# Side-chain requirements of a minibinder for GABA(A) receptor-associated protein

The surface covered by the binder on GABA(A) receptor-associated protein, from Neognathae, ran from an exposed strand, flanked by hydrophobic side chains and ringed by lysines and arginines, across a helix to the loops beyond. The 88-residue minibinder laid an extended loop along the strand and rested its third helix on the adjacent face.

Target sequence: MKFLYKEEHPFEKRRCEGEKIRKKYPDRVPVIVEKAPKARIGDLDKKKYLVPSDLTVGQFYFLIRKRIHLRAEDALFFFVNNVIPPTSATMGQLYQEHHEEDFFLYIAYSDESVYGA

Starting binder sequence: NAKKKIKRVIKRAIKKIAKTIKQYLIDVALGLAKEKKKKAKKKAKEIKDDNYDVLEPEYPESPSELAAFLITILQGIIDEIRAILRAQ

Computed backbone of the complex, before any changes:
Amino acid sequence: MKFLYKEEHPFEKRRCEGEKIRKKYPDRVPVIVEKAPKARIGDLDKKKYLVPSDLTVGQFYFLIRKRIHLRAEDALFFFVNNVIPPTSATMGQLYQEHHEEDFFLYIAYSDESVYGA
Amino acid sequence: NAKKKIKRVIKRAIKKIAKTIKQYLIDVALGLAKEKKKKAKKKAKEIKDDNYDVLEPEYPESPSELAAFLITILQGIIDEIRAILRAQ
């Protein structure tokens, strides 16, 4: 998946920051959240998030919908490595399974159920 | 295979909804919801790393807040089912 954060920040700088943040806040995980390509959905003000490890994907979903100002009928899909995560998983479980070598978890969001569609 | 995936989504959803309602009742009965929310906000404010949005769990304090949270869970379930159907 394609993230602007990776294009704007060199790997070594991202890795240093991600490692530092994980050590400083062991009960939280650092997450990069970006709009998927071609998505027709509102923007987020910030790309970087500190998320409690025990926060469920469902709770994270709720919080992001509020920040984008979505109506109840508006669709929202998250993608982690091109797969929609189950709402019952915790953010800590997603991080453990899918974090990248820079110690960040990358999540794309879209109004479409297929990434980049 | 889509039927199996949808059944799993629904089964997990029922369990999640039941757990959410149970936790709400426990938190309200013990007077903990307000304190948990206040502590979470206070901890989030202590984090001073710039450019991070520090997220907090939602702790419903009323039936209307619980309903709003449950509606969001249902929205996620519907979106998971939509994704399964579109992949066919």

All structures and binding outcomes described here were predicted by computation, and none came from an assay. Each variant was made from and compared with the reference, meaning the best design up to that point. All substitutions were in the binder.

## Helix 3 and the loop segment near target Phe62

The substitution p.Asp79Asn altered a helix 3 residue that lay against target Ala75 and Phe77 and hydrogen-bonded to the backbone of target Leu76. It was predicted to be beneficial and entered the reference. The asparagine stayed against target Phe77 and formed a hydrogen bond with target Tyr61. A neutral amide probably suited this largely nonpolar site because it is less costly to shield from water than a carboxylate.

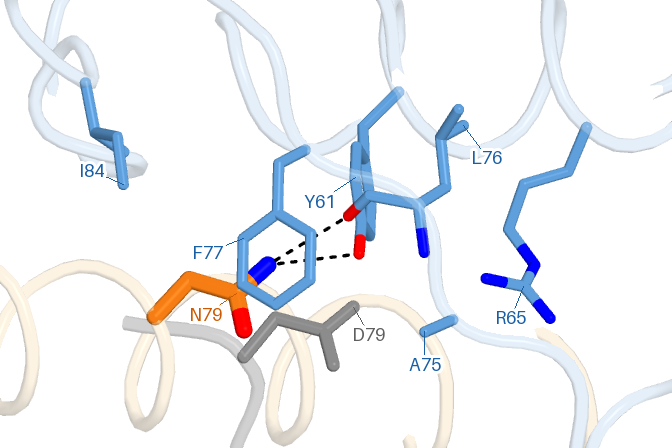
The p.Asp79Asn site, with the old side chain in gray, the new one in orange, and target residues including Tyr61, Leu76 and Phe77 in blue. These views use one predicted model apiece and draw its polar contacts as dashes; the discussion ignores those that don't recur across predictions.

Earlier in the same helix, p.Phe69Leu replaced a ring that rested on target Gln59 and Phe62. The change was predicted to be neutral and was not kept. Leucine touched only Phe62, while binder Glu80 gained contact with target Thr87, suggesting that a smaller hydrophobic group sufficed.

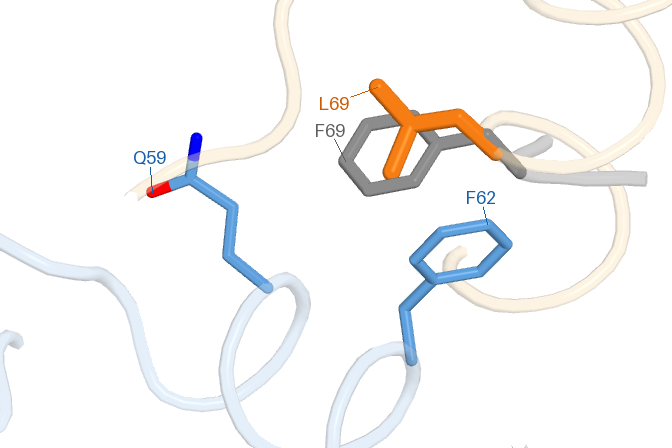
Binder p.Phe69Leu beside target Gln59 and Phe62.

In the loop, p.Glu58Met removed a side chain that contacted target Phe62 and Leu63 and formed a salt bridge with target Lys66. Affinity was expected to be unchanged, so glutamate stayed. Methionine preserved both nonpolar contacts without the bridge, and binder Glu56 also lost its pairing with target Arg28. Greater hydrophobicity may have offset these losses.

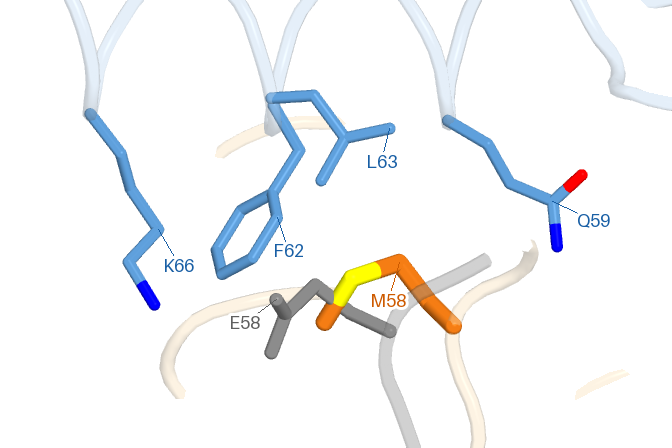
Binder p.Glu58Met with target Phe62, Leu63 and Lys66.

## The loop near target Glu17 and Lys48

The variant p.Asn51Asp placed a charge on a loop residue that only grazed target Lys46 and Lys48. The prediction was neutral, and the reference stood. Aspartate formed a salt bridge with Lys48 but also lay near target Glu17, so attraction and repulsion may have cancelled.

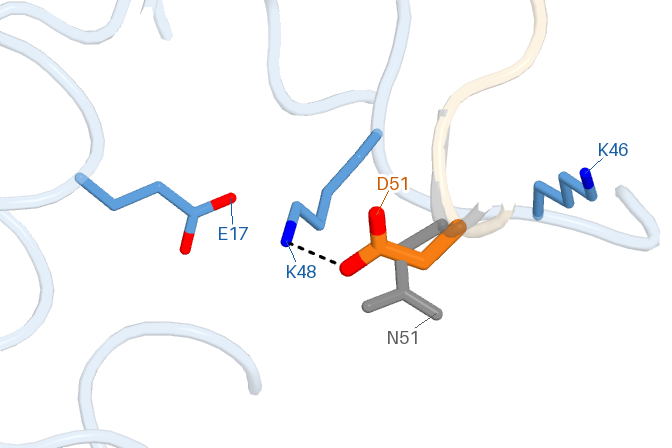
Binder p.Asn51Asp among target Glu17, Lys46 and Lys48.

In p.Asn51Asp + p.Tyr52Phe, the same change was combined with removal of the neighbouring hydroxyl. Binder Tyr52 had hydrogen-bonded to target Glu17 and nestled among target Ile21, Lys48, Tyr49, Leu50 and Phe104. The pair was expected to leave affinity much as it was, and neither substitution was retained. Phenylalanine filled the same pocket and also reached target Pro30, perhaps compensating for the lost hydrogen bond, while the aspartate again faced both charges.

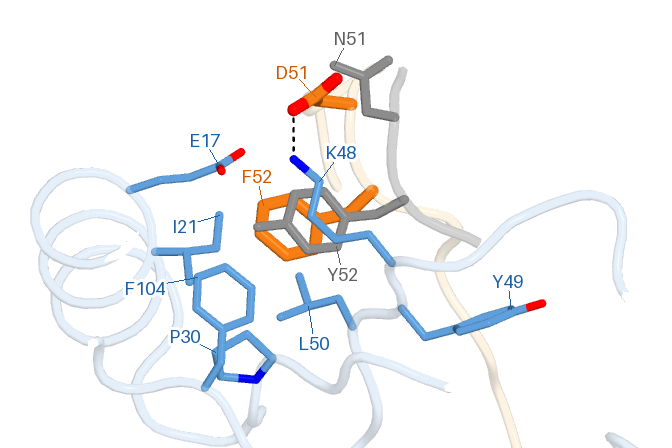
Binder p.Asn51Asp + p.Tyr52Phe with target Glu17, Ile21, Pro30, Lys48 and Phe104.

## The surfaces around target Thr87 and Phe62

On helix 3, p.Ile77Phe enlarged a residue that had no persistent contact with the target. It was expected to enhance affinity and was carried forward. The new phenylalanine leaned on target Thr87, with which it also made a backbone hydrogen bond. The larger side chain probably spanned a gap that isoleucine had left open.

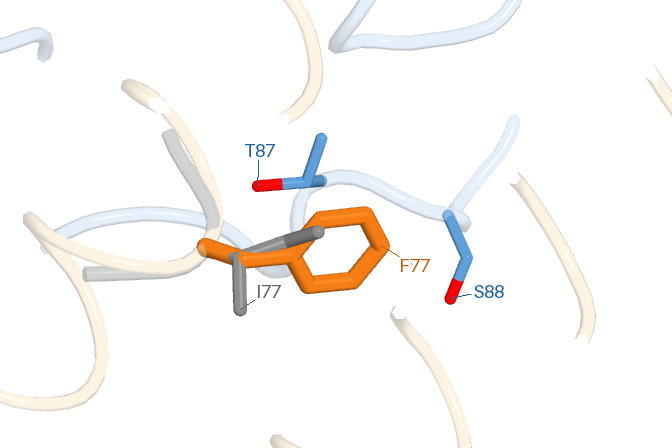
Binder p.Ile77Phe next to target Thr87 and Ser88.

With p.Glu58Phe, an aromatic ring replaced the loop glutamate that touched target Phe62 and Leu63 and paired with target Lys66. This variant was predicted to be beneficial and became the reference. Phenylalanine gave up the salt bridge, lay against Phe62 and made a backbone hydrogen bond to target Gln59. Because methionine had been neutral, the gain seemed to reflect the ring or the backbone placement it allowed, rather than removal of charge alone.

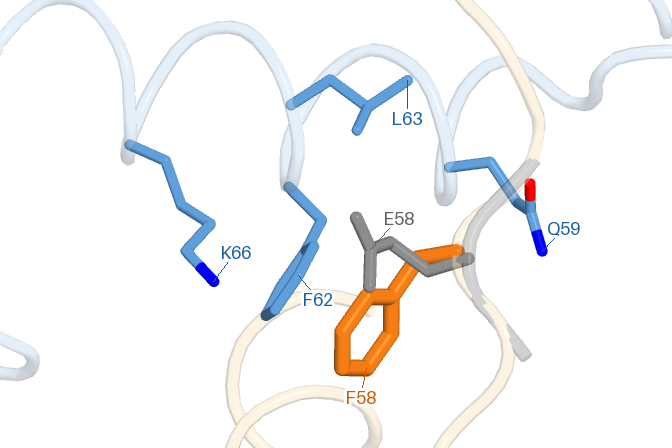
Binder p.Glu58Phe with target Gln59, Phe62, Leu63 and Lys66.

## The paired strand and nearby hydrophobic surfaces

The substitution p.Asp53Glu lengthened a loop residue whose backbone paired with those of target Lys48 and Leu50. It also touched target Lys46 and Tyr49 and formed a salt bridge with target Arg67. No change in affinity was expected, and aspartate was retained. Glutamate reproduced all these interactions, presumably because backbone pairing and a flexible arginine could accommodate either length.

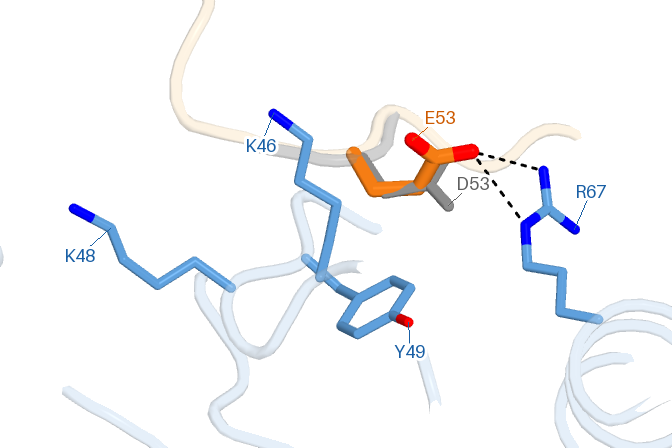
Binder p.Asp53Glu among target Lys46, Lys48, Tyr49 and Arg67.

Binder Thr72, seated on helix 3 against target Tyr61, Phe62 and Arg65, exchanged its hydroxyl for a methyl group in p.Thr72Val. Predicted to be neutral, the variant was set aside. Valine met the same residues, which suggested that the shared branched shape mattered more than polarity.

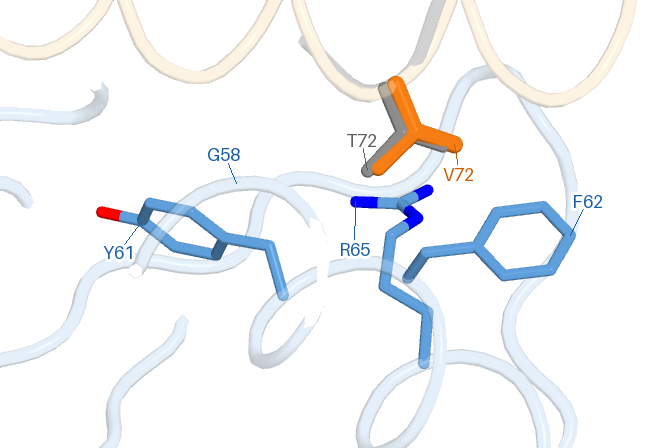
Binder p.Thr72Val facing target Tyr61, Phe62 and Arg65.

Next, p.Tyr52Phe was examined alone, altering the tyrosine that bonded to target Glu17 in the pocket lined by target Ile21, Leu50 and Phe104. Its predicted effect was neutral, and tyrosine stayed. The ring again added target Pro30 to its contacts while the hydrogen bond disappeared. The hydroxyl thus appeared dispensable when an aromatic ring filled the pocket.

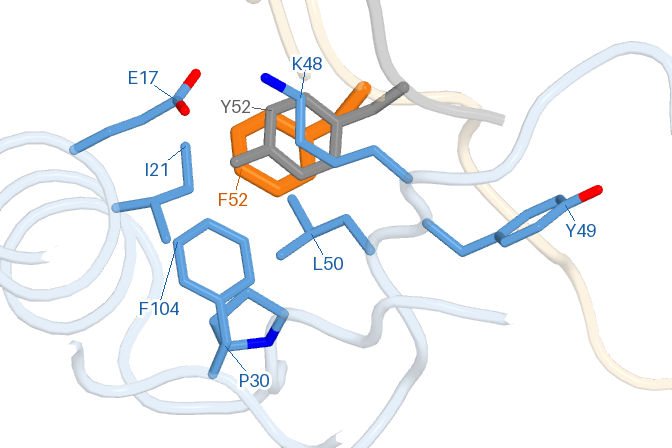
Binder p.Tyr52Phe surrounded by target Glu17, Ile21, Pro30, Leu50 and Phe104.

The substitution p.Phe69Leu recurred in a reference that now carried Phe58 and Phe77, with binder Phe69 still on target Gln59 and Phe62. Affinity was expected to hold steady, and the reference was kept. As before, leucine retained only Phe62, implying that this side chain's contact with Gln59 contributed little.

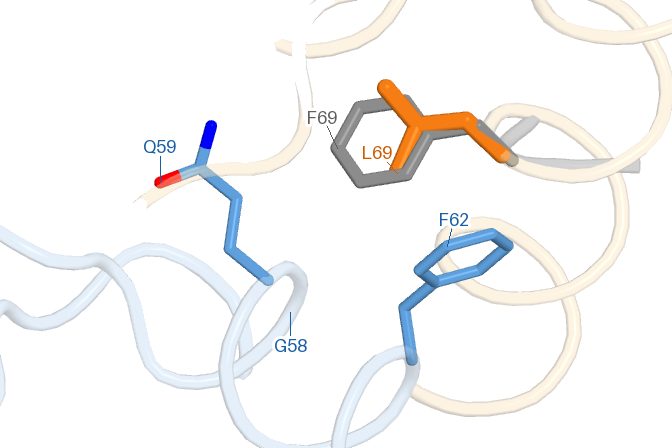
Binder p.Phe69Leu with target Gly58, Gln59 and Phe62.

## The charged rim

A charge reversal, p.Asp49Lys, affected a loop residue that merely brushed target Ile21 in this reference. It was predicted to be neutral and was not adopted. Lysine lay along target Ile21 and Tyr25 but approached the like charge of target Lys24, so added packing may have balanced repulsion. The aspartate's own bridge to Lys24 came and went between models, consistent with a loosely held position.

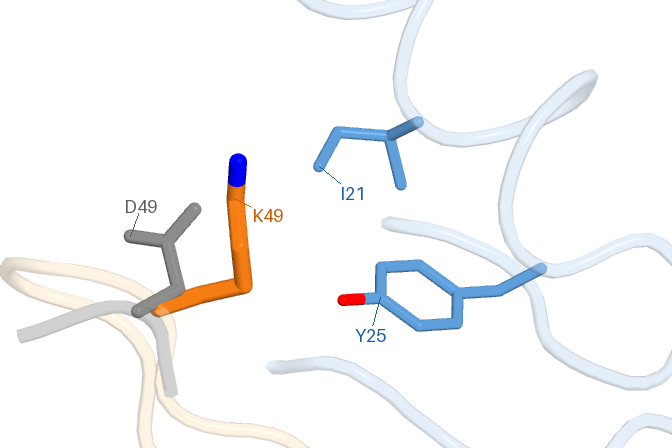
Binder p.Asp49Lys beside target Ile21 and Tyr25.

Further along the loop, p.Glu56Gln removed the charge from a residue paired with target Arg28. Expected affinity remained about the same, leaving glutamate in place. Glutamine lost the salt bridge and only skimmed target Leu55 and Leu63. The bridge was probably worth little, as is common where water competes for both charges.

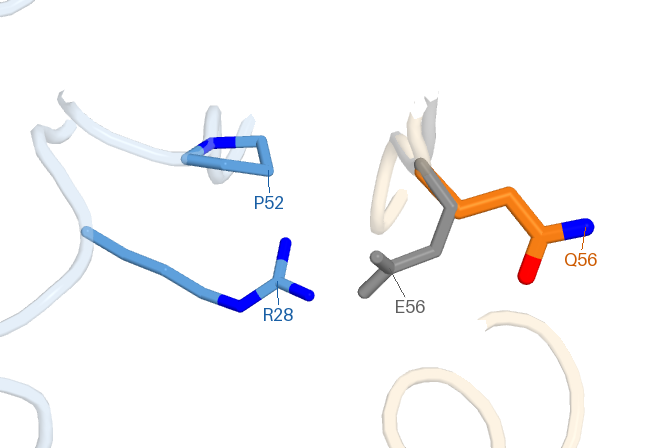
Binder p.Glu56Gln near target Arg28 and Pro52.

Near the end of helix 3, p.Arg82Leu + p.Arg86Lys replaced two arginines. The first rested on target Phe77, and the second hydrogen-bonded to target Ser113 and touched target Val114. Together the substitutions were predicted to be neutral, and both were dropped. Leucine and lysine maintained the respective contacts, which apparently did not require a guanidinium group.

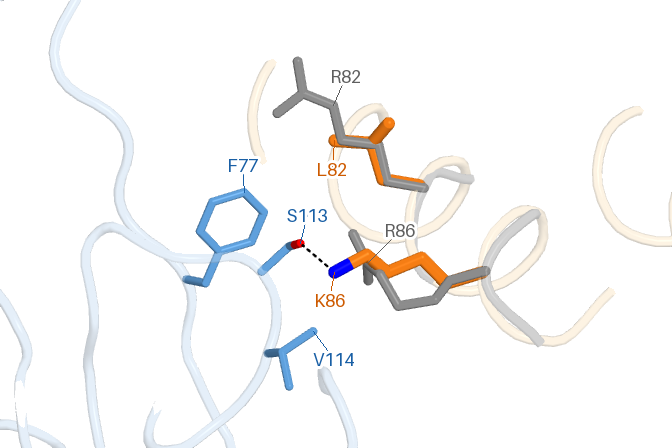
Binder p.Arg82Leu + p.Arg86Lys with target Phe77, Ser113 and Val114.

The variant p.Asp50Glu extended a loop residue linked to target Lys46 by a backbone hydrogen bond. It was expected neither to enhance nor to reduce affinity and was not retained. The bond persisted, and the longer acid found no new partner, which probably accounted for the result.

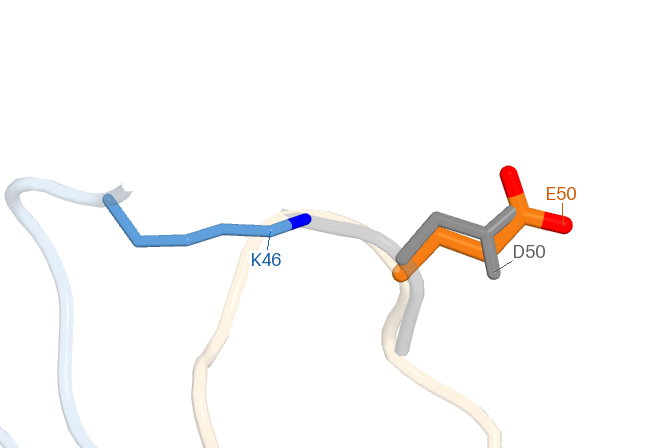
Binder p.Asp50Glu beside target Lys46.

## The binder helices and the loop at target Lys46

In p.Lys16Leu + p.Asp50Tyr, one substitution fell on a helix 1 lysine in marginal contact with target Thr56, and the other on the loop aspartate with the backbone bond to target Lys46. The pair was expected to enhance affinity, and both joined the reference. Leucine only just reached target Thr87 and Ser88, while tyrosine kept the backbone bond. Binder Asp49 regained its links to target Lys24 and Tyr25, but it had also done so in neutral variants. The contacts therefore did not explain the gain, and neither substitution could be credited separately.

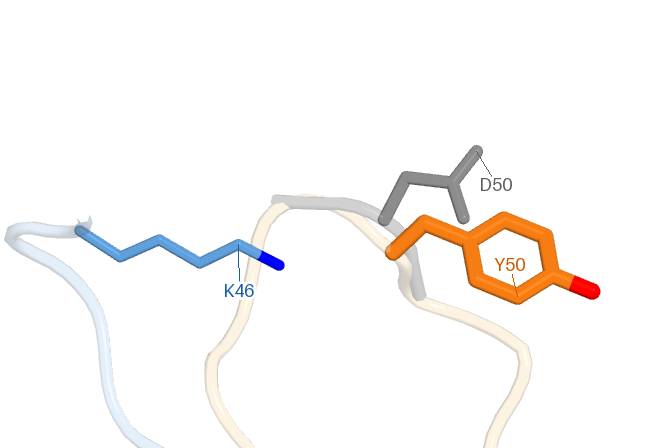
Binder p.Asp50Tyr beside target Lys46.

On this background, p.Thr72Val again replaced the helix 3 threonine, which now touched target Tyr61 and Phe62. The prediction was neutral, and threonine remained. Valine added contact with target Arg65, but in both backgrounds the two similarly shaped side chains seemed interchangeable.

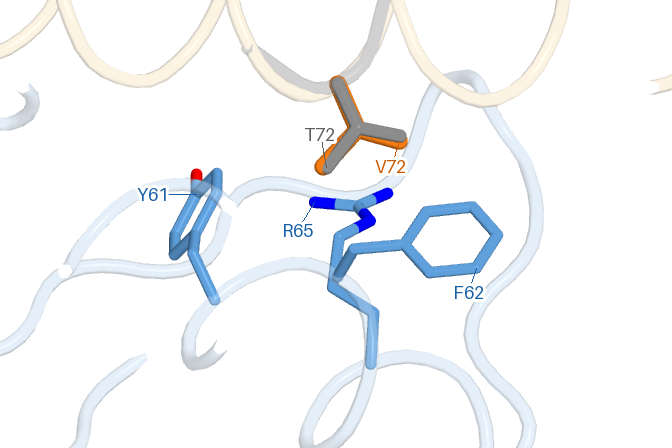
Binder p.Thr72Val with target Tyr61, Phe62 and Arg65.

The substitution p.Arg82Lys shortened a helix 3 side chain that made only glancing contact with target Phe77 and Ser113. Affinity was not expected to shift, and arginine was kept. Lysine had no lasting target contact, and binder Arg86 lost its hydrogen bond to Ser113. As with the earlier leucine, the result suggested that position 82 contributed little.

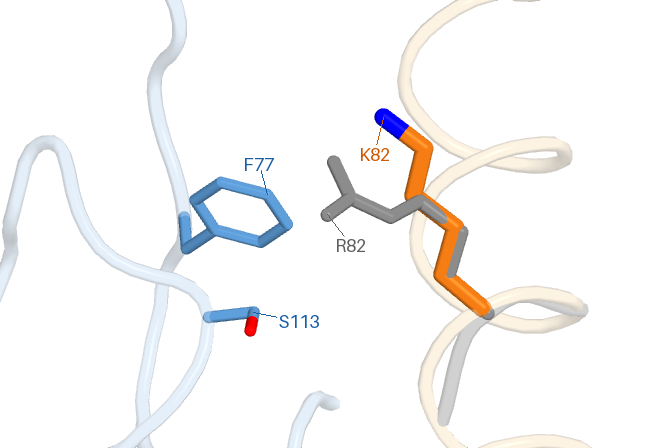
Binder p.Arg82Lys near target Phe77 and Ser113.

## The interface as a whole

The best design carried p.Lys16Leu + p.Asp50Tyr + p.Glu58Phe + p.Ile77Phe + p.Asp79Asn, a combination expected to enhance affinity greatly over the starting design.

Final binder sequence: NAKKKIKRVIKRAIKLIAKTIKQYLIDVALGLAKEKKKKAKKKAKEIKDYNYDVLEPFYPESPSELAAFLITILQGFINEIRAILRAQ

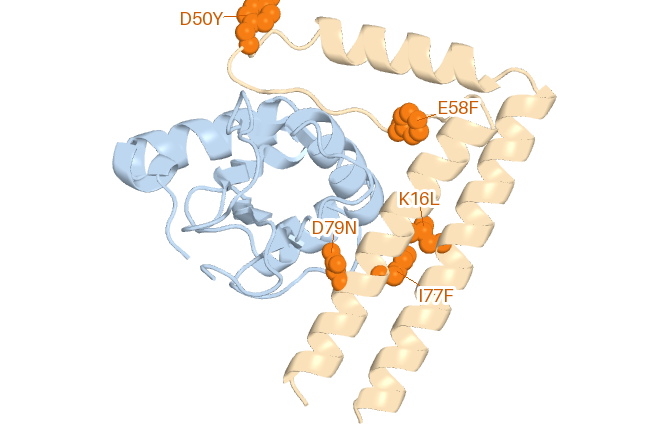
The final complex, with the target in pale blue, the binder in pale orange and side chains that differ from the start as orange spheres.

The predictions favored a binder whose loop paired with the target strand at Lys48 and Leu50 through binder positions 53 and 55. Around this pairing, tyrosine or phenylalanine at 52 filled the pocket by target Ile21 and Phe104, either acid at 53 met target Arg67, and leucine at 55 sat among target Tyr49, Phe60 and Leu63. The importance of these anchors was inferred from their contacts, since they were changed conservatively or not at all.

Beyond this core, the predictions favored phenylalanine at binder position 58 against target Phe62, phenylalanine at 77 against target Thr87, and a neutral amide at 79 beside target Tyr61. Leucine at 16 and tyrosine at 50 were supported only as a pair. Position 69 accepted phenylalanine or leucine, and position 72 threonine or valine.

No variant was predicted to be deleterious, so the choices to avoid were those that had been bettered: an acid at 79, isoleucine at 77, and glutamate or methionine at 58. Adjusting charge at binder positions 49, 51, 56 and 82 brought no predicted benefit, even where a salt bridge was added.